Mutating a minibinder against phosphatidylethanolamine-binding protein 1

The target is an ecdysozoan phosphatidylethanolamine-binding protein 1, identified by orthology to a human protein.

Target sequence: MIEEIFLSNHVSPDICNAPNDIVKVVYEECFVDLGKELTPTQVKNKPNVFFECDDSTYYTLVLTDPDAPSRKEPILGECKHWLVMNIPGNNVEKGETIAEYIGSGPPKGTGLHRYIFLVYKQKQKIDTTNETKASNRSRDDRLKWNVKEFSKKYDLDGPLYGNFYQAQYDDYVPILHAQLGSGPQKTN

Starting binder sequence: QLAEENEDYARKVLLEILKSKKFNKNFSESQLKTLAKLFDRFGLFKKINEDDLDKEQQKLFKKLKKTAKKEKKKEKKKKKKKDDDDD

Computed backbone of the complex, before any changes:
Amino acid sequence: MIEEIFLSNHVSPDICNAPNDIVKVVYEECFVDLGKELTPTQVKNKPNVFFECDDSTYYTLVLTDPDAPSRKEPILGECKHWLVMNIPGNNVEKGETIAEYIGSGPPKGTGLHRYIFLVYKQKQKIDTTNETKASNRSRDDRLKWNVKEFSKKYDLDGPLYGNFYQAQYDDYVPILHAQLGSGPQKTN
Amino acid sequence: QLAEENEDYARKVLLEILKSKKFNKNFSESQLKTLAKLFDRFGLFKKINEDDLDKEQQKLFKKLKKTAKKEKKKEKKKKKKKDDDDD
Repeated sequence: MIEEIFLSNHVSPDICNAPNDIVKVVYEECFVDLGKELTPTQVKNKPNVFFECDDSTYYTLVLTDPDAPSRKEPILGECKHWLVMNIPGNNVEKGETIAEYIGSGPPKGTGLHRYIFLVYKQKQKIDTTNETKASNRSRDDRLKWNVKEFSKKYDLDGPLYGNFYQAQYDDYVPILHAQLGSGPQKTN
Repeated sequence: QLAEENEDYARKVLLEILKSKKFNKNFSESQLKTLAKLFDRFGLFKKINEDDLDKEQQKLFKKLKKTAKKEKKKEKKKKKKKDDDDD
């Protein structure tokens, strides 16, 4: 069932192999449900994430948007919205955050974007020294990403679990865009 | 109707988390508080017969019930202080 949904929504094989089961993603007022639409307002804050795990194993959690700036012309995709590595079991809070969570910011008039949660199993704890960190106050180091190449780089297993929502512009988006311009920027 | 479908999905997800034999360990405090709040919100503490759960599921269920009671007690203390009436 999840495989069919990932294939029919063109998440697989392009972005990732089809996962075996869902990751359960719980926002304050809503739940992620295999491609159903949520609003940027609903997903503005970091969710709680639940998945089955081996307590002695490390996991990587990804939230990626391949549809930047639009699904029709995704020339800036993928945009990484959240990346947490070295998660001990399912305790995401104790993992190492590489890209701080940002909610959905689909530009006005660009239609629905897919926001894809993926959970990979690590073979071992990963040395993340060479990974560039992404702040939730900057757009830097988030765009033109490729989760498939990332997963190969670290020999990740999976994704074991996946889920996604779609979102289009709402009145929260300008607030997020201002937040992303409020911190240090790499451009000179 | 959309709210009703969302409630049914929410209960399904929460039950799957409780009943999964692979989920039974090491939830963070944030995860436990969230689950406890949602179990209370969607009436699962009343709807679930504890005797239908295995030992690991019962352990989590009891932990969630205790967490929910603790969080409600904190909310009552905050409200009582805020509404501080001299009688």

Every structure and outcome here is a computed prediction, and none has been checked by experiment.

The starting binder is our first parent, the best design so far, against which mutations are judged. Its Ala10, in the first helix, lies against the target's Phe31. Is mutating alanine 10 to phenylalanine favourable or unfavourable for binding?

Result: Unfavourable, by prediction. The binder no longer settles into a dependable position, perhaps because a ring cannot fit where a methyl group did. The parent stays.

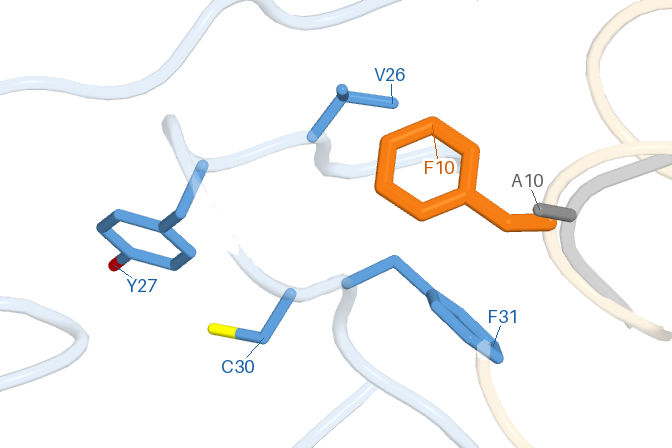
Alanine 10 to phenylalanine near target Val26, Tyr27, Cys30 and Phe31, with the old side chain gray, the new one orange and target residues blue. Only one of the repeated predictions is pictured each time, with dashes for its possible hydrogen bonds; the text counts only contacts that most of the models share.

In the binder's second helix, Arg41 forms a salt bridge with the target's Glu29. Does arginine 41 to lysine hurt binding?

Result: No, predicted binding is essentially unchanged. Lysine keeps the positive charge but only grazes Glu29, suggesting that this bridge contributes little. We keep arginine.

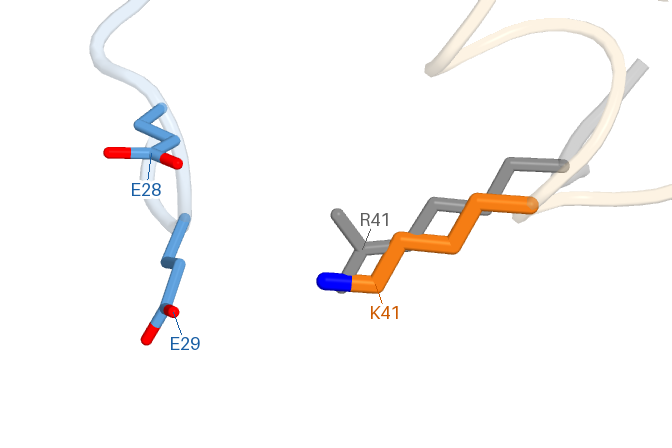
Arginine 41 to lysine beside target Glu28 and Glu29.

Asn26, in the binder's connecting loop, hydrogen-bonds to target Asp55, while Phe42 in the second helix brushes target Phe31. With asparagine 26 to glutamine and phenylalanine 42 to proline, is the design likely to gain or lose affinity?

Result: It is predicted to lose a great deal, and no reliable complex emerges. Proline breaks helical backbone hydrogen bonding, making it the natural suspect, though the pair does not isolate it. Neither mutation is kept.

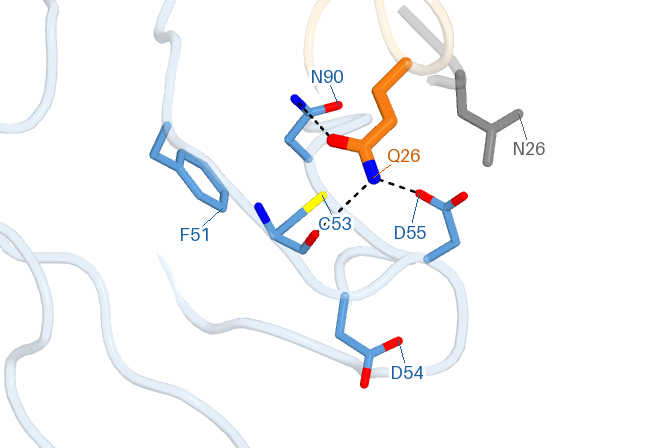
Asparagine 26 to glutamine near target Phe51, Cys53, Asp54, Asp55 and Asn90.

The binder's loop residue Ser20 hydrogen-bonds to target Glu52, and its second-helix Leu35 rests on target Phe50. Would serine 20 to histidine with leucine 35 to glycine bind any differently from the parent?

Result: Yes, far more weakly in the prediction, with the binder's placement left uncertain. Glycine removes a hydrophobic side chain and tends to loosen helices, while histidine may be too bulky to replace serine's bond. Either could be responsible, and both are dropped.

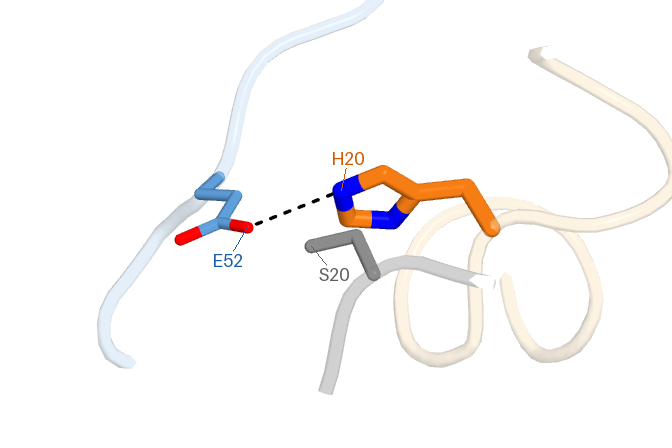
Serine 20 to histidine beside target Glu52.

Return to the binder's Ala10, against target Phe31. How does alanine 10 to leucine change affinity?

Result: It probably lowers it sharply. Again the model finds no convincing way to dock the binder. Leucine ordinarily suits an aromatic neighbour, so the likely obstacle is lack of room. Alanine stays.

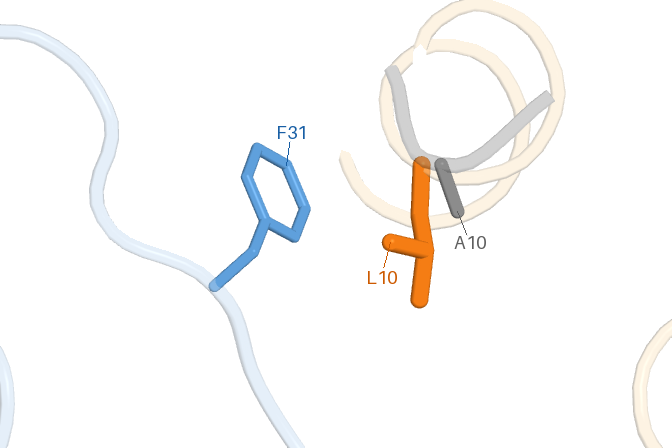
Alanine 10 to leucine beside target Phe31.

The binder's loop residue Phe27 leans on target Phe50, and Leu38 in its second helix only skims target Val26 and Phe31. Is binding enhanced by phenylalanine 27 to leucine with leucine 38 to isoleucine?

Result: No, predicted binding is diminished. Leu27 still meets Phe50, and Ile38 now sits against Phe31, so the contacts do not explain the loss. Giving up an aromatic ring or adding a β-branched residue to a helix might each carry a cost. The parent stands.

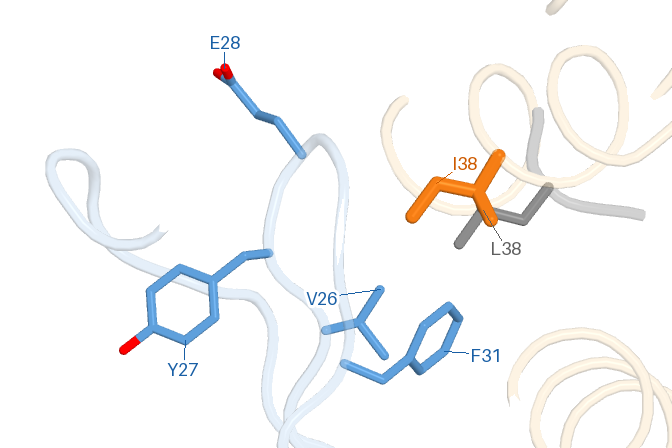
Leucine 38 to isoleucine among target Val26, Tyr27, Glu28 and Phe31.

Consider the binder's Asn26 by itself, with its hydrogen bond to target Asp55. Is asparagine 26 to leucine favourable or unfavourable?

Result: Neither; it looks neutral in the model. Leucine makes no lasting contact with the target, so the bond appears dispensable. That adds to the suspicion that proline caused the earlier pair's loss. We retain asparagine.

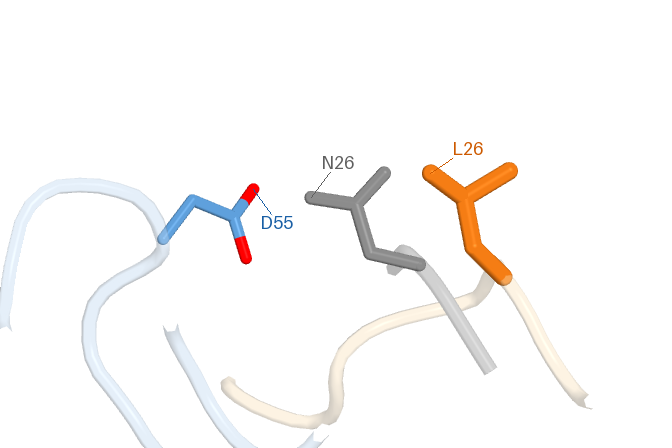
Asparagine 26 to leucine near target Asp55.

Next door in the binder's loop, Lys25 has no persistent partner on the target. Does lysine 25 to histidine hurt binding?

Result: No, computed binding is about the same. Histidine finds no partner either, as we might expect of a position facing solvent. The parent is unchanged.

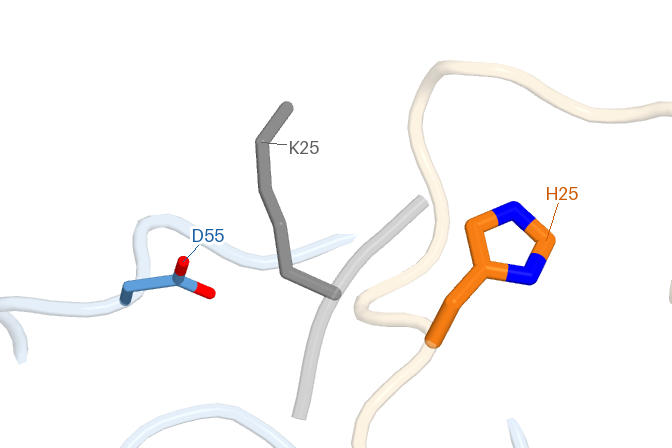
Lysine 25 to histidine near target Asp55.

Tyr9, in the binder's first helix, lies against target Phe31 and Asp33 and hydrogen-bonds to the backbone of Val32. The binder's Arg41 pairs with target Glu29. Are tyrosine 9 to isoleucine and arginine 41 to lysine together likely to gain or lose affinity?

Result: Likely to lose it, and the modelled arrangement becomes unreliable. Since Lys41 alone was neutral, position 9 is the probable cause: isoleucine has neither tyrosine's flat ring nor its hydroxyl. Both mutations are set aside.

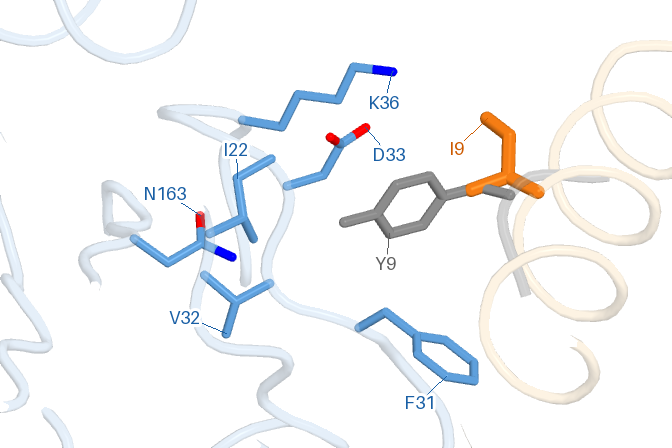
Tyrosine 9 to isoleucine near target Ile22, Phe31, Val32, Asp33, Lys36 and Asn163.

The binder's Leu38 makes only glancing contact with target Val26 and Phe31. Would leucine 38 to glutamine bind any differently from the parent?

Result: Yes, it is predicted to bind far more strongly. Gln38 packs against both residues and hydrogen-bonds to the backbone of target Glu28. The binder's Thr34 also reaches target Val26, and its Arg41 adds packing and a backbone hydrogen bond at target Glu29. Glutamine seems to suit a border between hydrophobic side chains and exposed backbone, covering the former with its methylenes and bonding to the latter with its amide. This design becomes the parent.

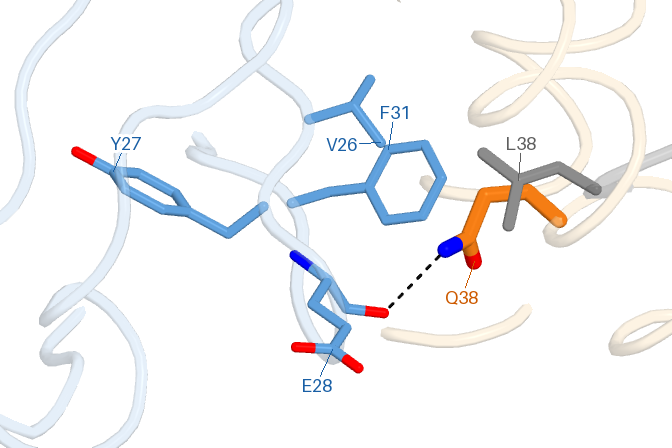
Leucine 38 to glutamine among target Val26, Tyr27, Glu28 and Phe31.

In the new parent, Ala10 still touches target Phe31. How does alanine 10 to methionine change affinity?

Result: It probably lowers it. Methionine does contact Phe31, but the binder's Phe42 loses its own packing there. Even a flexible side chain appears to crowd this spot, consistent with phenylalanine and leucine. We keep alanine.

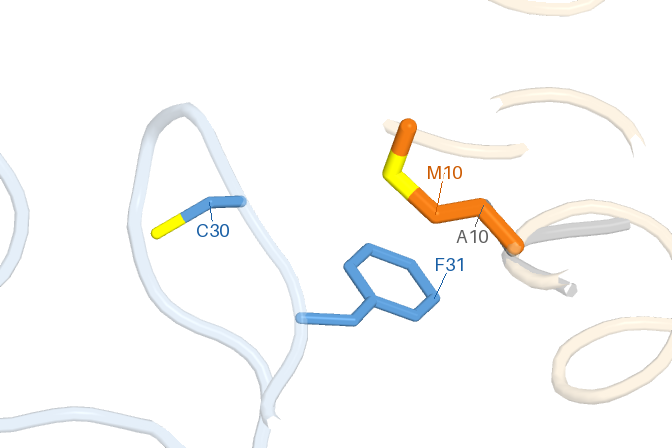
Alanine 10 to methionine beside target Cys30 and Phe31.

One turn along the binder's first helix, Leu14 also presses on target Phe31. Is binding enhanced by leucine 14 to alanine?

Result: No, it is greatly diminished in the prediction. Alanine scarcely reaches Phe31. The binder's Gln38 also loses its bond to target Glu28, and Arg41 its packing and backbone bond at Glu29. Leucine probably both fills space around the ring and braces the second helix, so it stays.

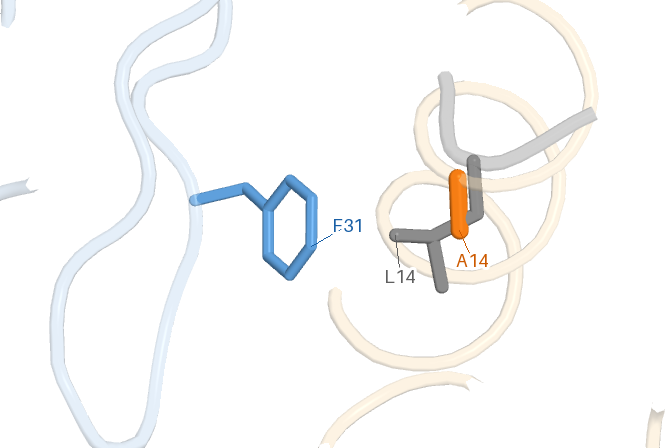
Leucine 14 to alanine beside target Phe31.

In the binder's second helix, Thr34 touches target Val26 and Asn48 and hydrogen-bonds to the latter. Gln38 touches target Val26 and Phe31 and bonds to the Glu28 backbone. Is threonine 34 to histidine with glutamine 38 to valine favourable or unfavourable?

Result: Strongly unfavourable, the model predicts. His34 keeps threonine's contacts and adds bonds to the backbone of target Tyr27 and Glu28, while Val38 packs but cannot form glutamine's bond. The binder's Ser28 gains a bond to target Glu93, yet its Ser20, Ser30 and Gln31 lose bonds to target Glu52, Asn48 and Val49, respectively. The local gains may come at the price of shifting the binder, though we cannot assign that to one mutation. Neither is kept.

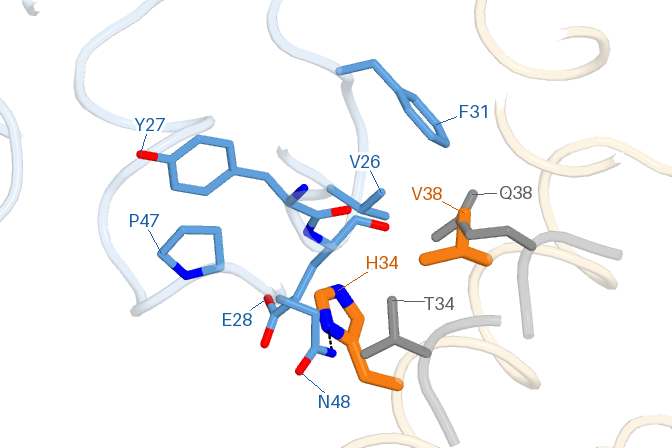
Threonine 34 to histidine and glutamine 38 to valine near target Val26, Tyr27, Glu28, Phe31, Pro47 and Asn48.

Glu7, in the binder's first helix, makes no regular contact with the target. Its loop residue Phe23 nestles against target Lys24, Phe50, Phe51 and Glu52. Do glutamate 7 to lysine and phenylalanine 23 to isoleucine hurt binding?

Result: No, they are predicted to help. Lys7 remains out of contact, and Ile23 touches only Phe51 and Glu52. The binder's Leu2 now meets target Glu37, and its Tyr9 meets target Ile22 and Val32, while Arg41 lets go of Glu29. A smaller loop residue may let the binder reseat itself, or the added positive charge may suit this acidic surface; the pair cannot tell us which. Both mutations enter the new parent.

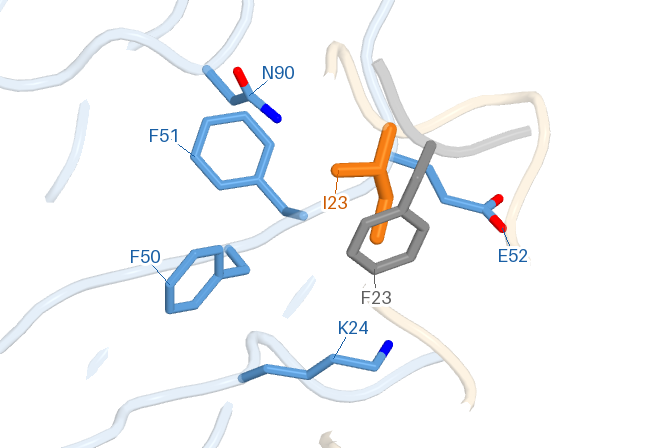
Phenylalanine 23 to isoleucine near target Lys24, Phe50, Phe51, Glu52 and Asn90.

Gln31, early in the binder's second helix, lies against target Asn48 and Phe50. Its side chain bonds to the backbone of target Val49, and its own backbone to Asn48. Is glutamine 31 to valine likely to gain or lose affinity?

Result: Likely to lose it. Valine retains only the Phe50 contact. The binder's Gln38 gains a bond to the backbone of target Tyr27, but Leu2 leaves target Glu37, and Tyr9 loses packing on Val32 and a bond to Asn163. Glutamine's reach and amide probably help align the whole binder, and we retain it.

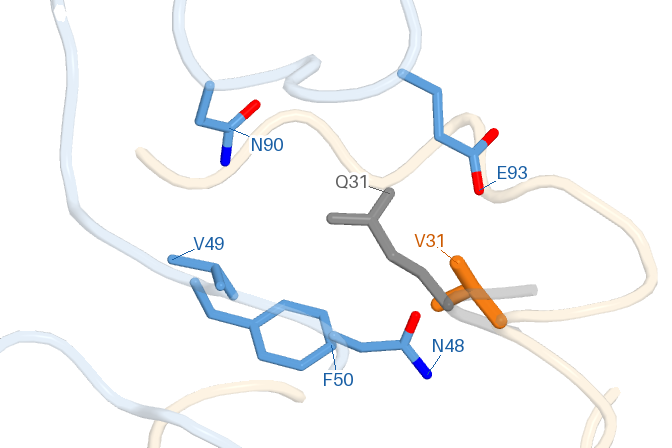
Glutamine 31 to valine near target Asn48, Val49, Phe50, Asn90 and Glu93.

The parent's Tyr9 contacts target Ile22, Phe31, Val32 and Asp33, with hydrogen bonds to Asn163 and the Val32 backbone. Would tyrosine 9 to arginine bind any differently?

Result: Yes, far more weakly, according to the model. Arginine forms a salt bridge with Asp33 but sits near the target's positive Lys36 and gives up tyrosine's packing and bonds. The binder's Arg41 regains contact with target Glu29, while Leu2 loses Glu37 and Ser30 loses its backbone bond to Asn48. An ion pair beside a like charge seems a poor substitute for a well-fitted ring. Tyrosine stays.

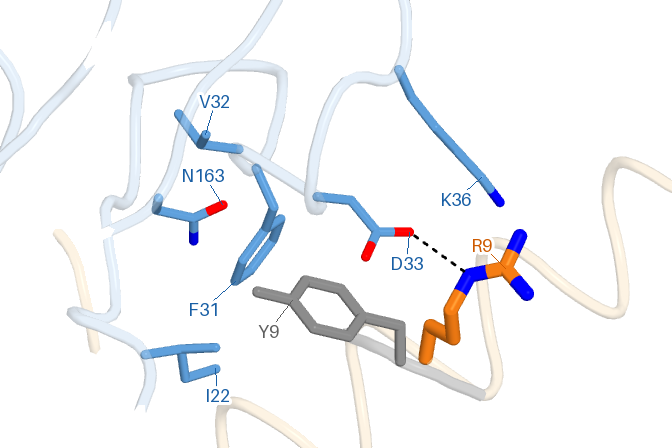
Tyrosine 9 to arginine near target Ile22, Phe31, Val32, Asp33, Lys36 and Asn163.

The binder's Leu35 rests on target Phe50. How does leucine 35 to lysine change affinity?

Result: It probably lowers it greatly, and no trustworthy bound arrangement is found. Burying a charge against this hydrophobic ring is likely costly. Together with the earlier glycine-containing design, this suggests a need for nonpolar bulk here. Leucine stays.

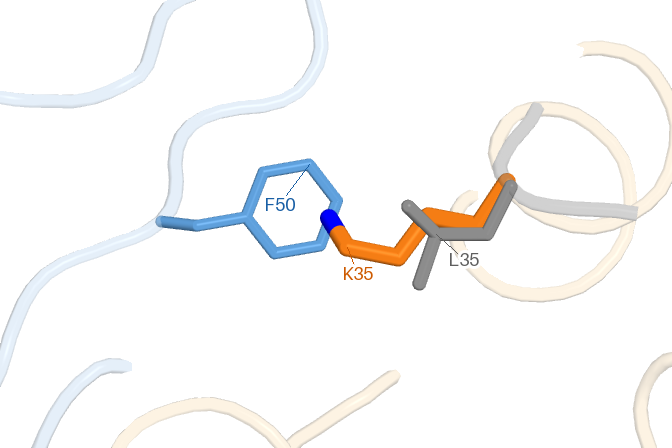
Leucine 35 to lysine beside target Phe50, with the variant overlaid on the parent's pose.

The best design overall carries leucine 38 to glutamine, glutamate 7 to lysine and phenylalanine 23 to isoleucine. It is predicted to bind far better than the starting binder, with a confidently modelled interface.

Final binder sequence: QLAEENKDYARKVLLEILKSKKINKNFSESQLKTLAKQFDRFGLFKKINEDDLDKEQQKLFKKLKKTAKKEKKKEKKKKKKKDDDDD

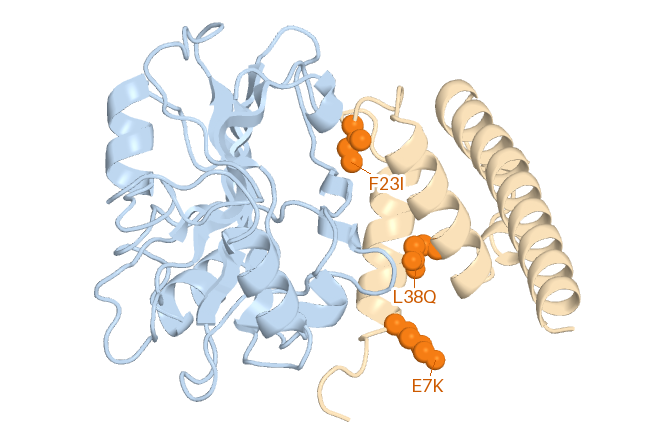
The final complex, with the target pale blue, the binder pale orange and side chains that differ from the start as orange spheres.

What, then, does this target want? The predictions favor close hydrophobic packing around its Phe31 and Phe50. At Phe31, the binder does best with tyrosine at 9, a small alanine at 10 and a full-sized leucine at 14. At Phe50, leucine at 35 is favored, with Ile17 and Phe27 packing alongside. At the edges of these patches, glutamines at 31 and 38 combine packing with hydrogen bonds to the target's backbone. Lysine at 7 and isoleucine at 23 are supported only as a pair.

The binder's positions 25, 26 and 41 tolerate the single substitutions tried. The predictions argue against enlarging 10, trimming 14, putting a positive charge at 9 or 35, and replacing either glutamine with valine. Glycine and proline in the second helix also warrant caution, although each was tried only alongside another mutation.